Designing an antibody Fv against a bacterial plasmid stabilization system protein

Target sequence: MKWSHTRRSRRDYDTAPSTVQAAFEKQLQLLLKDPHHPSLRTKKYQGADNIWQARVNRDWRFYFLIEANVYTILAIIPHPK

Starting Fv, with heavy and light chains each numbered sequentially: VH: QVQLQESGAEVMKPGASVKISCKATGYTFSWDTVEWVKQRPGHGLEWIGEIIPYFGQTYYNEKFKGKATFTADTSSNTAYMQLSSLTSEDSAVYYCARHQKDKQYWGQGTTLTVSS VL: DIELTQSPATLSVTPGDSVSLSCRASQSISDYLHWYQQKSHESPRLLIKYASTLASGIPSRFSGSGSGTDFTLSINSVETEDFGMYFCQQDLIMPLTFGGGTKLEIK

Structure prediction before any mutation:
Amino acid sequence: MKWSHTRRSRRDYDTAPSTVQAAFEKQLQLLLKDPHHPSLRTKKYQGADNIWQARVNRDWRFYFLIEANVYTILAIIPHPK
Amino acid sequence: QVQLQESGAEVMKPGASVKISCKATGYTFSWDTVEWVKQRPGHGLEWIGEIIPYFGQTYYNEKFKGKATFTADTSSNTAYMQLSSLTSEDSAVYYCARHQKDKQYWGQGTTLTVSS
Amino acid sequence: DIELTQSPATLSVTPGDSVSLSCRASQSISDYLHWYQQKSHESPRLLIKYASTLASGIPSRFSGSGSGTDFTLSINSVETEDFGMYFCQQDLIMPLTFGGGTKLEIK
Repeated sequence: MKWSHTRRSRRDYDTAPSTVQAAFEKQLQLLLKDPHHPSLRTKKYQGADNIWQARVNRDWRFYFLIEANVYTILAIIPHPK
Repeated sequence: QVQLQESGAEVMKPGASVKISCKATGYTFSWDTVEWVKQRPGHGLEWIGEIIPYFGQTYYNEKFKGKATFTADTSSNTAYMQLSSLTSEDSAVYYCARHQKDKQYWGQGTTLTVSS
Repeated sequence: DIELTQSPATLSVTPGDSVSLSCRASQSISDYLHWYQQKSHESPRLLIKYASTLASGIPSRFSGSGSGTDFTLSINSVETEDFGMYFCQQDLIMPLTFGGGTKLEIK
């Protein structure tokens, strides 16, 4: 599997705290290797069409699409709840 | 073919409110940010703010807090901007823009005229 | 707010001339600088994204360069359809901001 940023997720990453940047990089590598890894807590987001949520850390999540063999990162944001 | 269709031109009186719509057609799926931009002669382009429709999250330029309110209806793929307490300073062309993956789309613009 | 200063305000040229338009940011925005063209009565059109990446469907006579605070849009051999307004825009730091524009007009 490959991955890419969107305009939003690229900005989210570059403006996030450095601890979040490092955690996202680690979690992204886990997603590429094993999308079912327990640390990711991967799940479908609110029944949306092919939108998935995964864990960055306790307070942050990232969102992505799966199309063909590419994970497209949509956003990296604090947990809304 | 992706298109953004904004609502038609509006002529309004001072103190009124107006709601401008931005409907995307020609695609069935989007996780995107919708941005709103104001253009007046002599003032260039001003970013009003953005909404992420699926989250309902909004970010406003401080200059427009209290003036603009963003909402969205994800089932109809339509974003809205309400402008309140209109004055002549609100007379402008208003654009919506949407970013889908690496592509960018602009509405045709909505001309608002506020006159007494 | 990030201020983007465009120069010159107006550039009068003959078709076939090569030109450069400047955009300077009040603080570093890395490569989060985009260039737009706007013709009379039209919506903006993206030309260059992230300082130097040509947008889809844009002719190769357009190019962009720079990073940090100093950015340049170049048009090699201006064509008649190139006349109009050119804006730079940054999207690293909210609020997103636009430059004041450069008008490219026929001499």

All structures and binding outcomes here are computed, and none has been measured.

Round 1. The variant with heavy Asp102→Pro and light Leu96→Val is predicted to preserve affinity. Heavy position 102 has no steady contact either way, and the shorter valine gives up only a graze of target Arg7 and Arg11. Small shifts elsewhere seem to cancel, and neither change is kept.

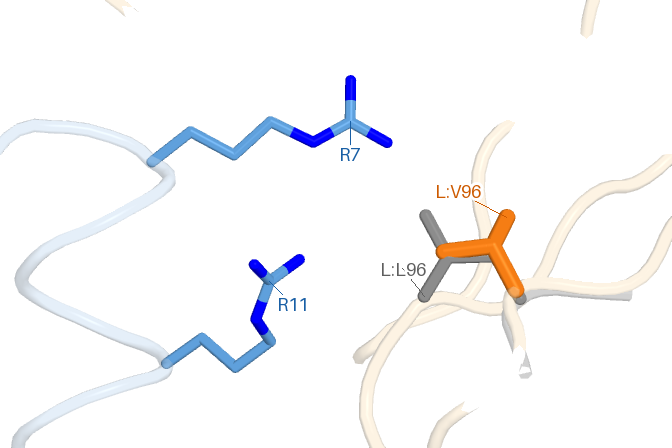
Light Leu96→Val near target Arg7 and Arg11, with the old side chain gray, the new one orange and target residues blue. Throughout, dashed lines are the polar contacts of just the one model drawn; the discussion ignores those that don't recur across predictions.

Round 2. With heavy Gln57→Ile, His99→Ser and Asp102→Asn plus light Asp31→Ser, predicted binding holds steady. Heavy Ser99 hydrogen-bonds to target Arg7 as histidine did, but without the packing. Light position 31 loses its salt bridge to target Arg10, perhaps offset by a new one between light Asp91 and target Arg11. The starting design stays.

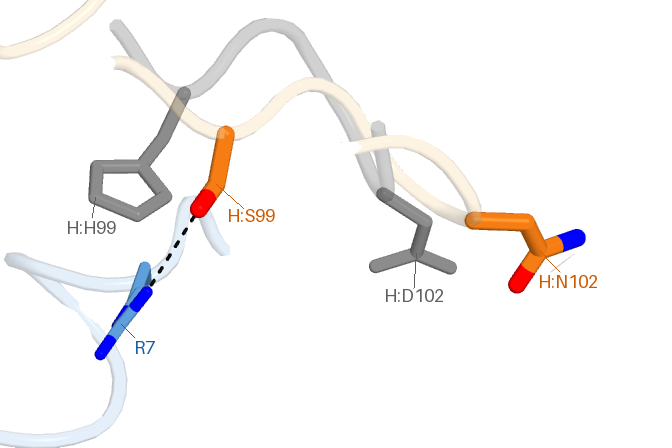
Heavy His99→Ser and Asp102→Asn with target Arg7, the old binder laid onto the new pose.

Round 3. Heavy His99→Ala and light Gln89→Glu: modelled binding is level with the best design so far. Heavy Ala99 hydrogen-bonds to target Arg7 through its backbone, and heavy Gln100 adds another backbone bond, so the histidine ring appears replaceable. Light Glu89 only brushes that arginine, forming no salt bridge. Neither change is kept.

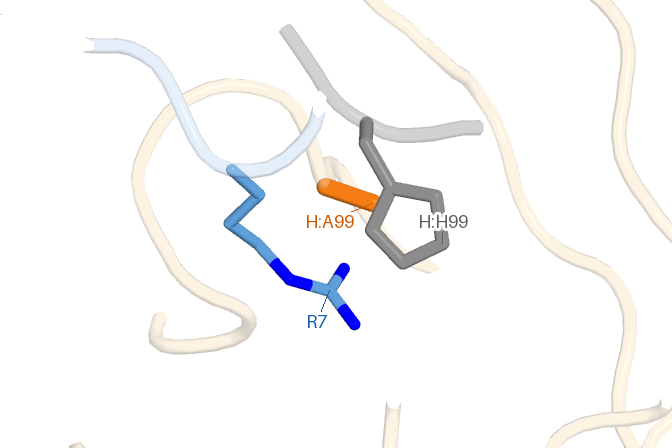
Heavy His99→Ala beside target Arg7.

Round 4. The variant with heavy Ser30→Asp, Trp31→Phe and His99→Ser plus light Asp31→Asn is predicted to lower affinity, and is dropped. It cannot be placed reliably on the target. Heavy Trp31 had covered target Ile51 and Leu74, and a smaller ring may cover this hydrophobic patch less well, though no change is isolated.

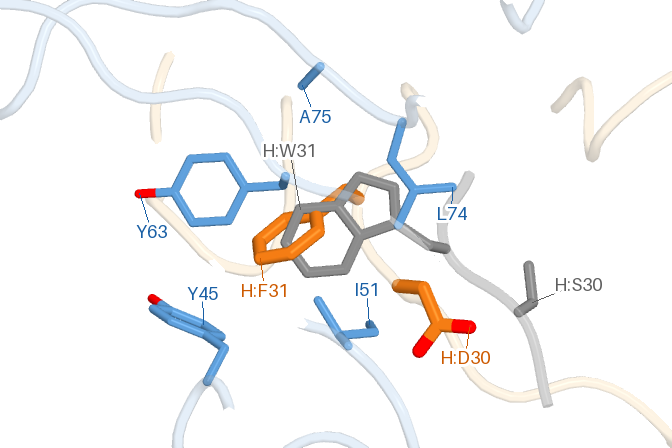
Heavy Trp31→Phe and Ser30→Asp with target Tyr45, Ile51, Tyr63, Leu74 and Ala75.

Round 5. With heavy His99→Ser and Lys101→Arg, predicted binding weakens and the pose again becomes uncertain. Serine was tolerated among round 2's changes, so suspicion falls on Arg101. It keeps the charge of the lysine that paired with target Glu67, but its broader tip may fit poorly. Both changes are discarded.

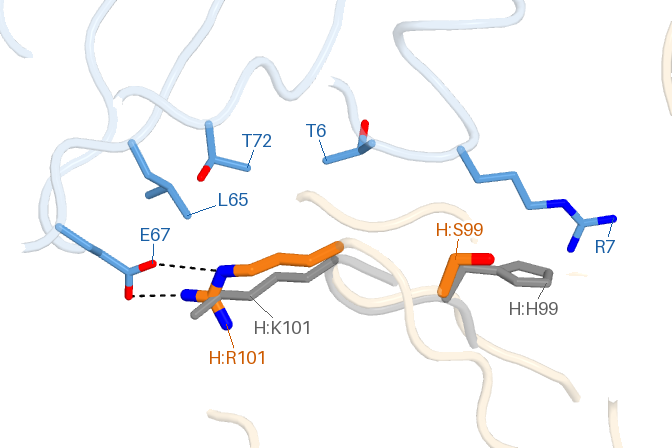
Heavy Lys101→Arg and His99→Ser with target Thr6, Arg7, Leu65 and Glu67.

Round 6. Heavy Ile52→Leu and Gln57→Pro, both in CDR-H2: predicted binding improves over the best design so far. Leucine lies against target Arg8 as isoleucine did, while proline gives up faint contact with target Arg8 and Ile77. The contacts do not explain the gain, although proline may stiffen the loop. Both changes carry forward.

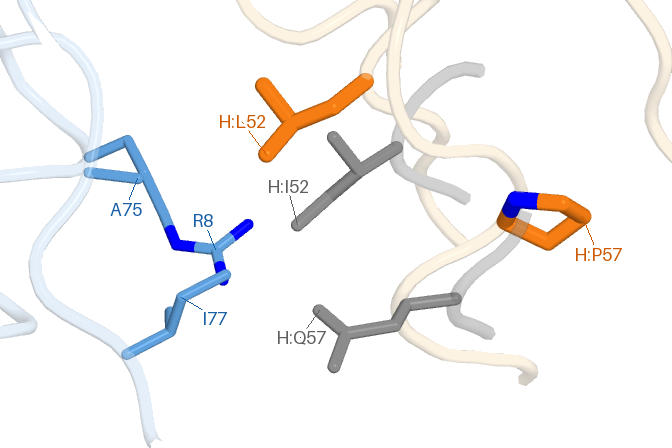
Heavy Ile52→Leu and Gln57→Pro with target Arg8, Ala75 and Ile77.

Round 7. The variant with heavy Asp32→Ala and Tyr54→Phe is predicted to lower affinity. Heavy Phe54 still rests on target Ala48 and Ile51 and even gains contact with target Tyr45, while heavy position 32 loses only a slight touch on target Thr6. Removing an acid near an arginine-rich surface may be the cost. Neither change is kept.

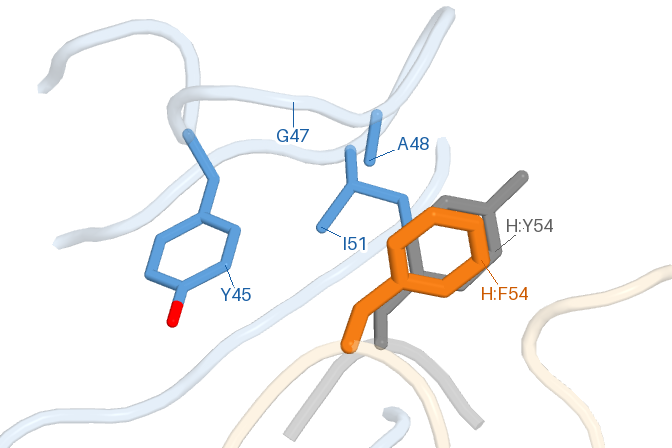
Heavy Tyr54→Phe with target Tyr45, Gly47, Ala48 and Ile51.

Round 8. With heavy Phe55→Leu and Thr58→Phe, expected binding is essentially unchanged. Heavy Leu55 keeps the packing on target Tyr45 and Tyr63, reaches target Leu74 and adds a backbone hydrogen bond to Tyr45, so this patch seems not to need an aromatic partner. Heavy Phe58 loses threonine's contact with target Arg8. The round 6 design stays.

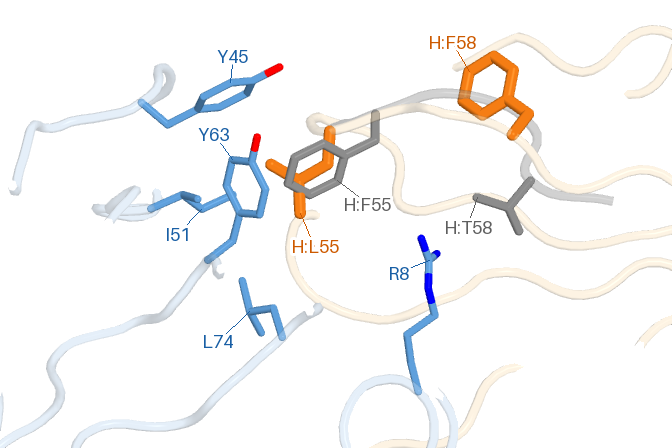
Heavy Phe55→Leu and Thr58→Phe with target Arg8, Tyr45, Ile51, Tyr63 and Leu74.

Round 9. Heavy Phe29→Tyr and Leu52→Phe plus light Tyr32→Leu and Leu92→Ser: predicted binding deteriorates versus the best design so far. Light Tyr32 had hydrogen-bonded to target Asp14 and the Arg10 backbone, which leucine's side chain cannot do. Light Ser92 loses the packing on target Thr15, and heavy Phe52 trades target Arg8 for Leu74. A looser hold on the target's helix probably matters, and the set is dropped.

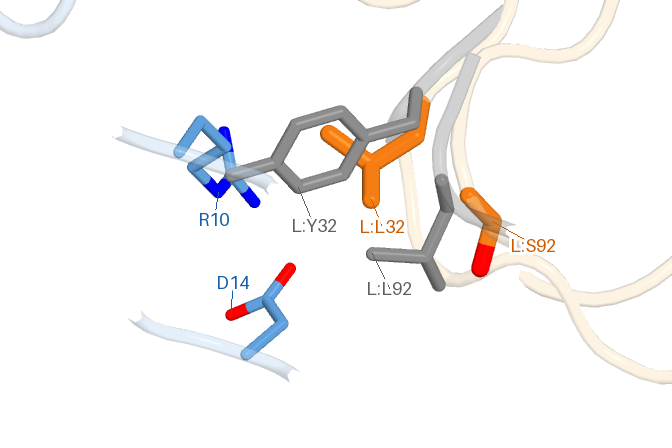
Light Tyr32→Leu and Leu92→Ser with target Arg10 and Asp14, the old binder laid onto the new pose.

Round 10. The variant with heavy Phe55→Leu and Asp102→Asn plus light Asp91→Asn and Met94→Glu is predicted to enhance affinity. In CDR-L3, methionine had hardly reached target Arg11, whereas Glu94 forms salt bridges with both Arg8 and Arg11. Light Asn91 swaps a salt bridge to target Arg7 for hydrogen bonds to Arg7 and Arg11, and heavy Glu50 now pairs with Arg7. Heavy Leu55 again bonds to target Tyr45 through its backbone. Both heavy changes appeared earlier in neutral variants, which points to the light pair without proving it. All four carry forward.

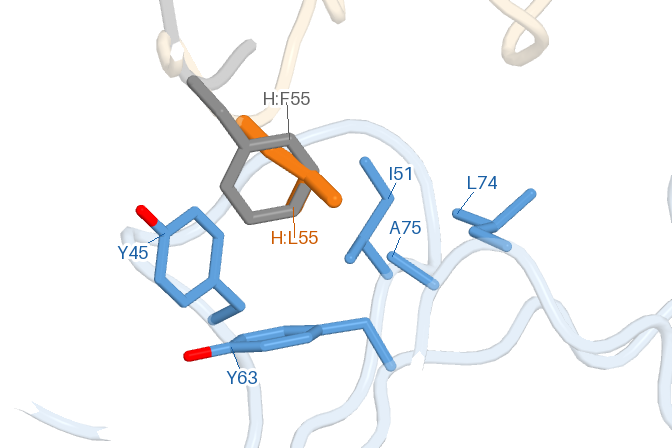
Heavy Phe55→Leu with target Tyr45, Ile51, Tyr63, Leu74 and Ala75.

Round 11. With heavy Asp32→Thr plus light Asp31→Glu, Tyr32→Asn and Asn91→Asp, predicted binding weakens sharply. Heavy Asp32 had by now been hydrogen-bonding to the target Arg7 backbone, and threonine does not. Light Glu31 misses target Arg10 despite keeping its charge, and light Asn32 loses tyrosine's broad contact with the helix. Light Asp91 regains its bridge to target Arg7, apparently too little to compensate. Nothing is kept.

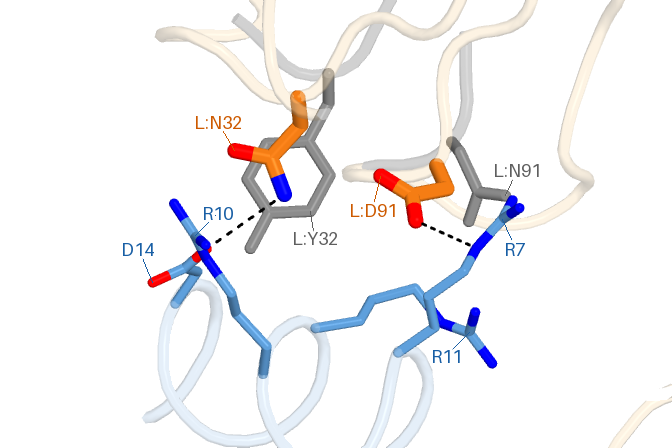
Light Tyr32→Asn and Asn91→Asp with target Arg7, Arg10, Arg11 and Asp14.

Round 12. Heavy Asp32→Trp, Glu50→Met and Tyr59→Trp plus light Tyr50→Trp: modelled binding falls far below the best design so far, and no dependable pose emerges. Heavy Glu50 had bridged target Arg7, Arg8 and Arg11, which uncharged methionine cannot do. Three tryptophans may also crowd the interface. The variant is discarded.

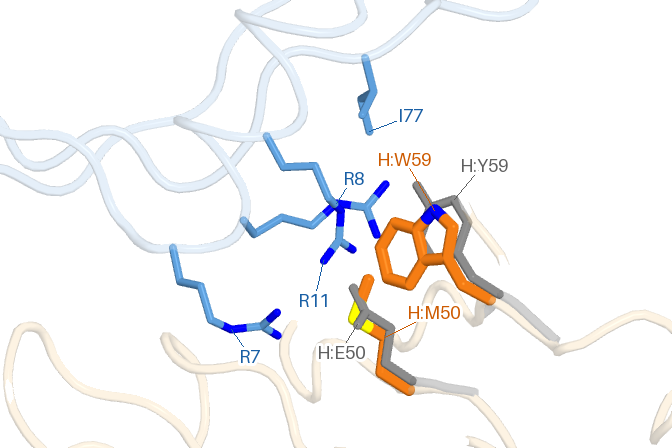
Heavy Glu50→Met and Tyr59→Trp with target Arg7, Arg8, Arg11 and Ile77, the variant laid onto the earlier design's pose.

Round 13. The variant with heavy Asp32→Asn and Tyr59→Arg is predicted to lower affinity greatly. Heavy Tyr59 had packed against and hydrogen-bonded to target Arg8. Arginine reaches target Asp12 but puts a positive charge beside Arg8, where repulsion is likely. Heavy Asn32, though similar in shape to aspartate, loses the bond to the target Arg7 backbone. Both are dropped.

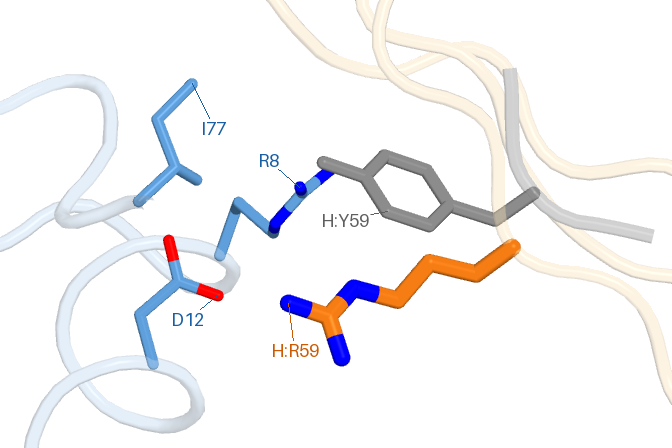
Heavy Tyr59→Arg with target Arg8, Asp12 and Ile77.

Round 14. With heavy Asp32→Thr and light Asp31→Tyr, expected binding weakens severely. The two aspartates' links to target Arg7 and Arg10 vanish, and heavy Thr33 and Glu50 also release Arg7. Every variant lacking heavy Asp32 has fared worse, suggesting that it supports this network, although it is never changed alone. The round 10 design stays.

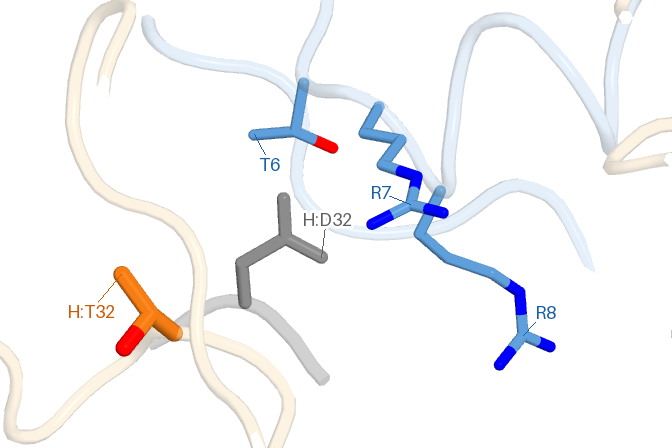
Heavy Asp32→Thr with target Thr6, Arg7 and Arg8.

Round 15. Heavy Glu35→Asn and light Ile93→Thr: predicted binding drops far below the best design so far. The shorter, neutral asparagine loses the salt bridge to target Arg7, and heavy Glu50 and light Asn91 lose that arginine too. Light Ile93 had only skimmed target Thr15, so the missing acid is the likelier cause. Neither change is kept.

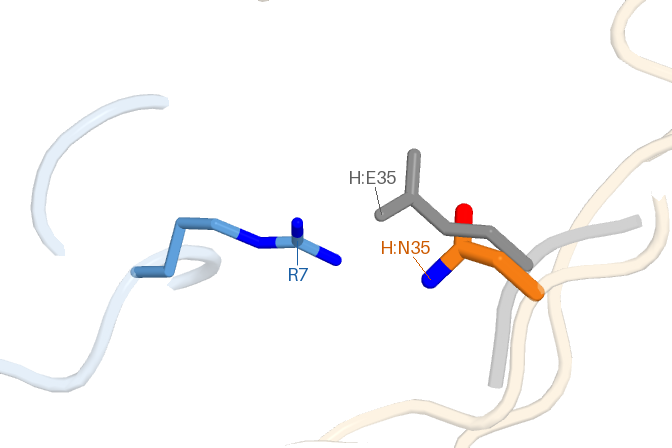
Heavy Glu35→Asn near target Arg7.

Round 16. The variant with heavy Thr33→Ser plus light Tyr50→Gln, Ile93→Pro and Leu96→Phe is predicted to lower affinity. Heavy Ser33 retains a hydroxyl yet loses threonine's hydrogen bond to target Arg7 and packing on Arg8. Light Gln50 scarcely meets target Arg10, where tyrosine had packed, and heavy Glu50 loses two salt bridges. New CDR-L3 backbone bonds to target Arg11 seem insufficient, and the set is dropped.

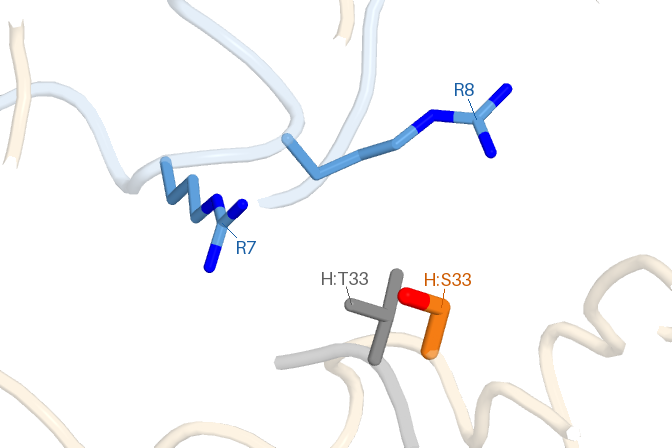
Heavy Thr33→Ser with target Arg7 and Arg8.

Round 17. With heavy Val34→Ala and Pro53→Ile, predicted binding improves. Neither position contacts the target steadily, before or after. Heavy Lys101 regains its salt bridge to target Glu67, while heavy Glu35 loses its bridge to Arg7 and some packing disappears. The contacts give no clear explanation, so the benefit may lie in how CDR-H1 and CDR-H2 are shaped. Both changes carry forward.

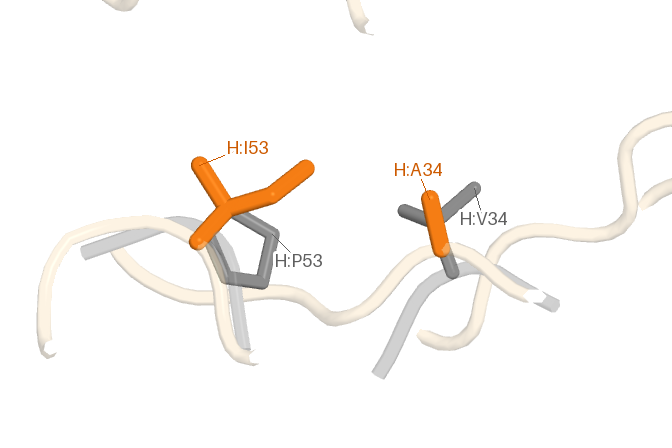
Heavy Val34→Ala and Pro53→Ile, with no target residue close enough to draw.

Round 18. Heavy Trp31→Leu, Leu52→Pro and Leu55→Thr plus light Asn91→Arg: computed binding deteriorates steeply versus the best design so far, and the Fv docks differently. The heavy changes lose the packing on target Ile51, Leu74, Arg8, Tyr45 and Tyr63, with heavy Thr55 landing at target Lys2 and Trp3. Light Arg91 sits near target Arg7 and Arg10, like charge against like. Lost packing and repulsion probably both contribute, and nothing is kept.

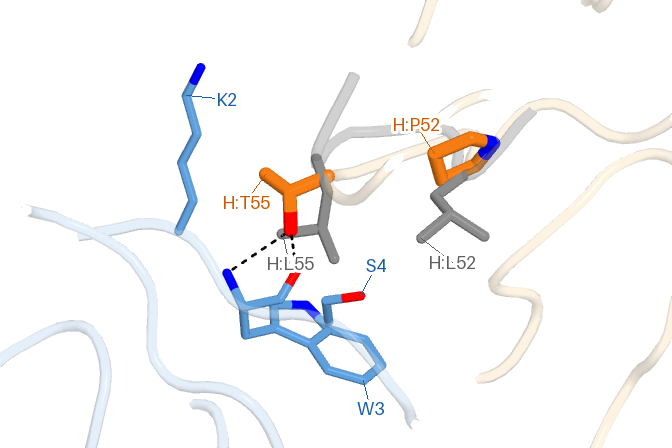
Heavy Leu55→Thr and Leu52→Pro with target Lys2, Trp3 and Ser4, the old binder laid onto the new pose.

The best design overall comes from round 17, with a confidently modelled interface and predicted binding far better than the start. It carries heavy Val34→Ala, Ile52→Leu, Pro53→Ile, Phe55→Leu, Gln57→Pro and Asp102→Asn, with light Asp91→Asn and Met94→Glu.

Final sequence: VH: QVQLQESGAEVMKPGASVKISCKATGYTFSWDTAEWVKQRPGHGLEWIGEILIYLGPTYYNEKFKGKATFTADTSSNTAYMQLSSLTSEDSAVYYCARHQKNKQYWGQGTTLTVSS VL: DIELTQSPATLSVTPGDSVSLSCRASQSISDYLHWYQQKSHESPRLLIKYASTLASGIPSRFSGSGSGTDFTLSINSVETEDFGMYFCQQNLIEPLTFGGGTKLEIK

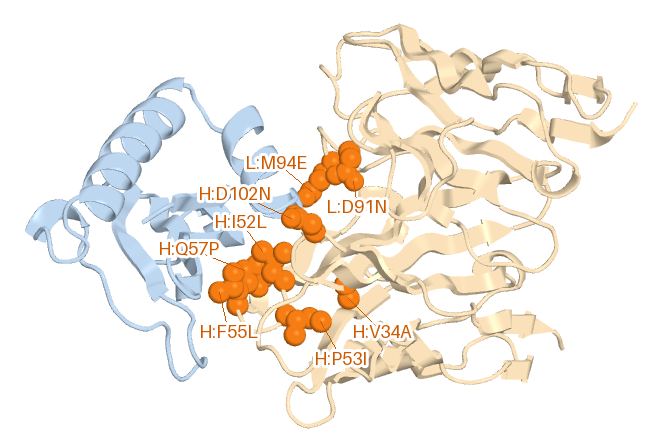
The whole final complex, with the target pale blue, the binder pale orange and side chains that differ from the start as orange spheres.

The predictions favor meeting the target's helical Arg7, Arg8, Arg10 and Arg11 with acids at heavy 50 and light 31 and 94, backed by hydrogen bonds from heavy Thr33 and light Asn91. Tyrosines at heavy 59 and light 32 and 50 lie against these arginines, and light Tyr32 also bonds to target Asp14. On the neighboring surface, they favor hydrophobic side chains: heavy Trp31 and Tyr54 around target Ile51, and heavy Leu55 on target Tyr45 and Tyr63. Heavy Lys101 suits target Glu67.

They disfavor placing positive charge beside the arginines, shrinking heavy Trp31 or light Tyr32, and removing heavy Asp32 or Glu35, even though neither acid holds a steady contact in the final model. Because the changes always come in groups, each of these preferences remains an inference.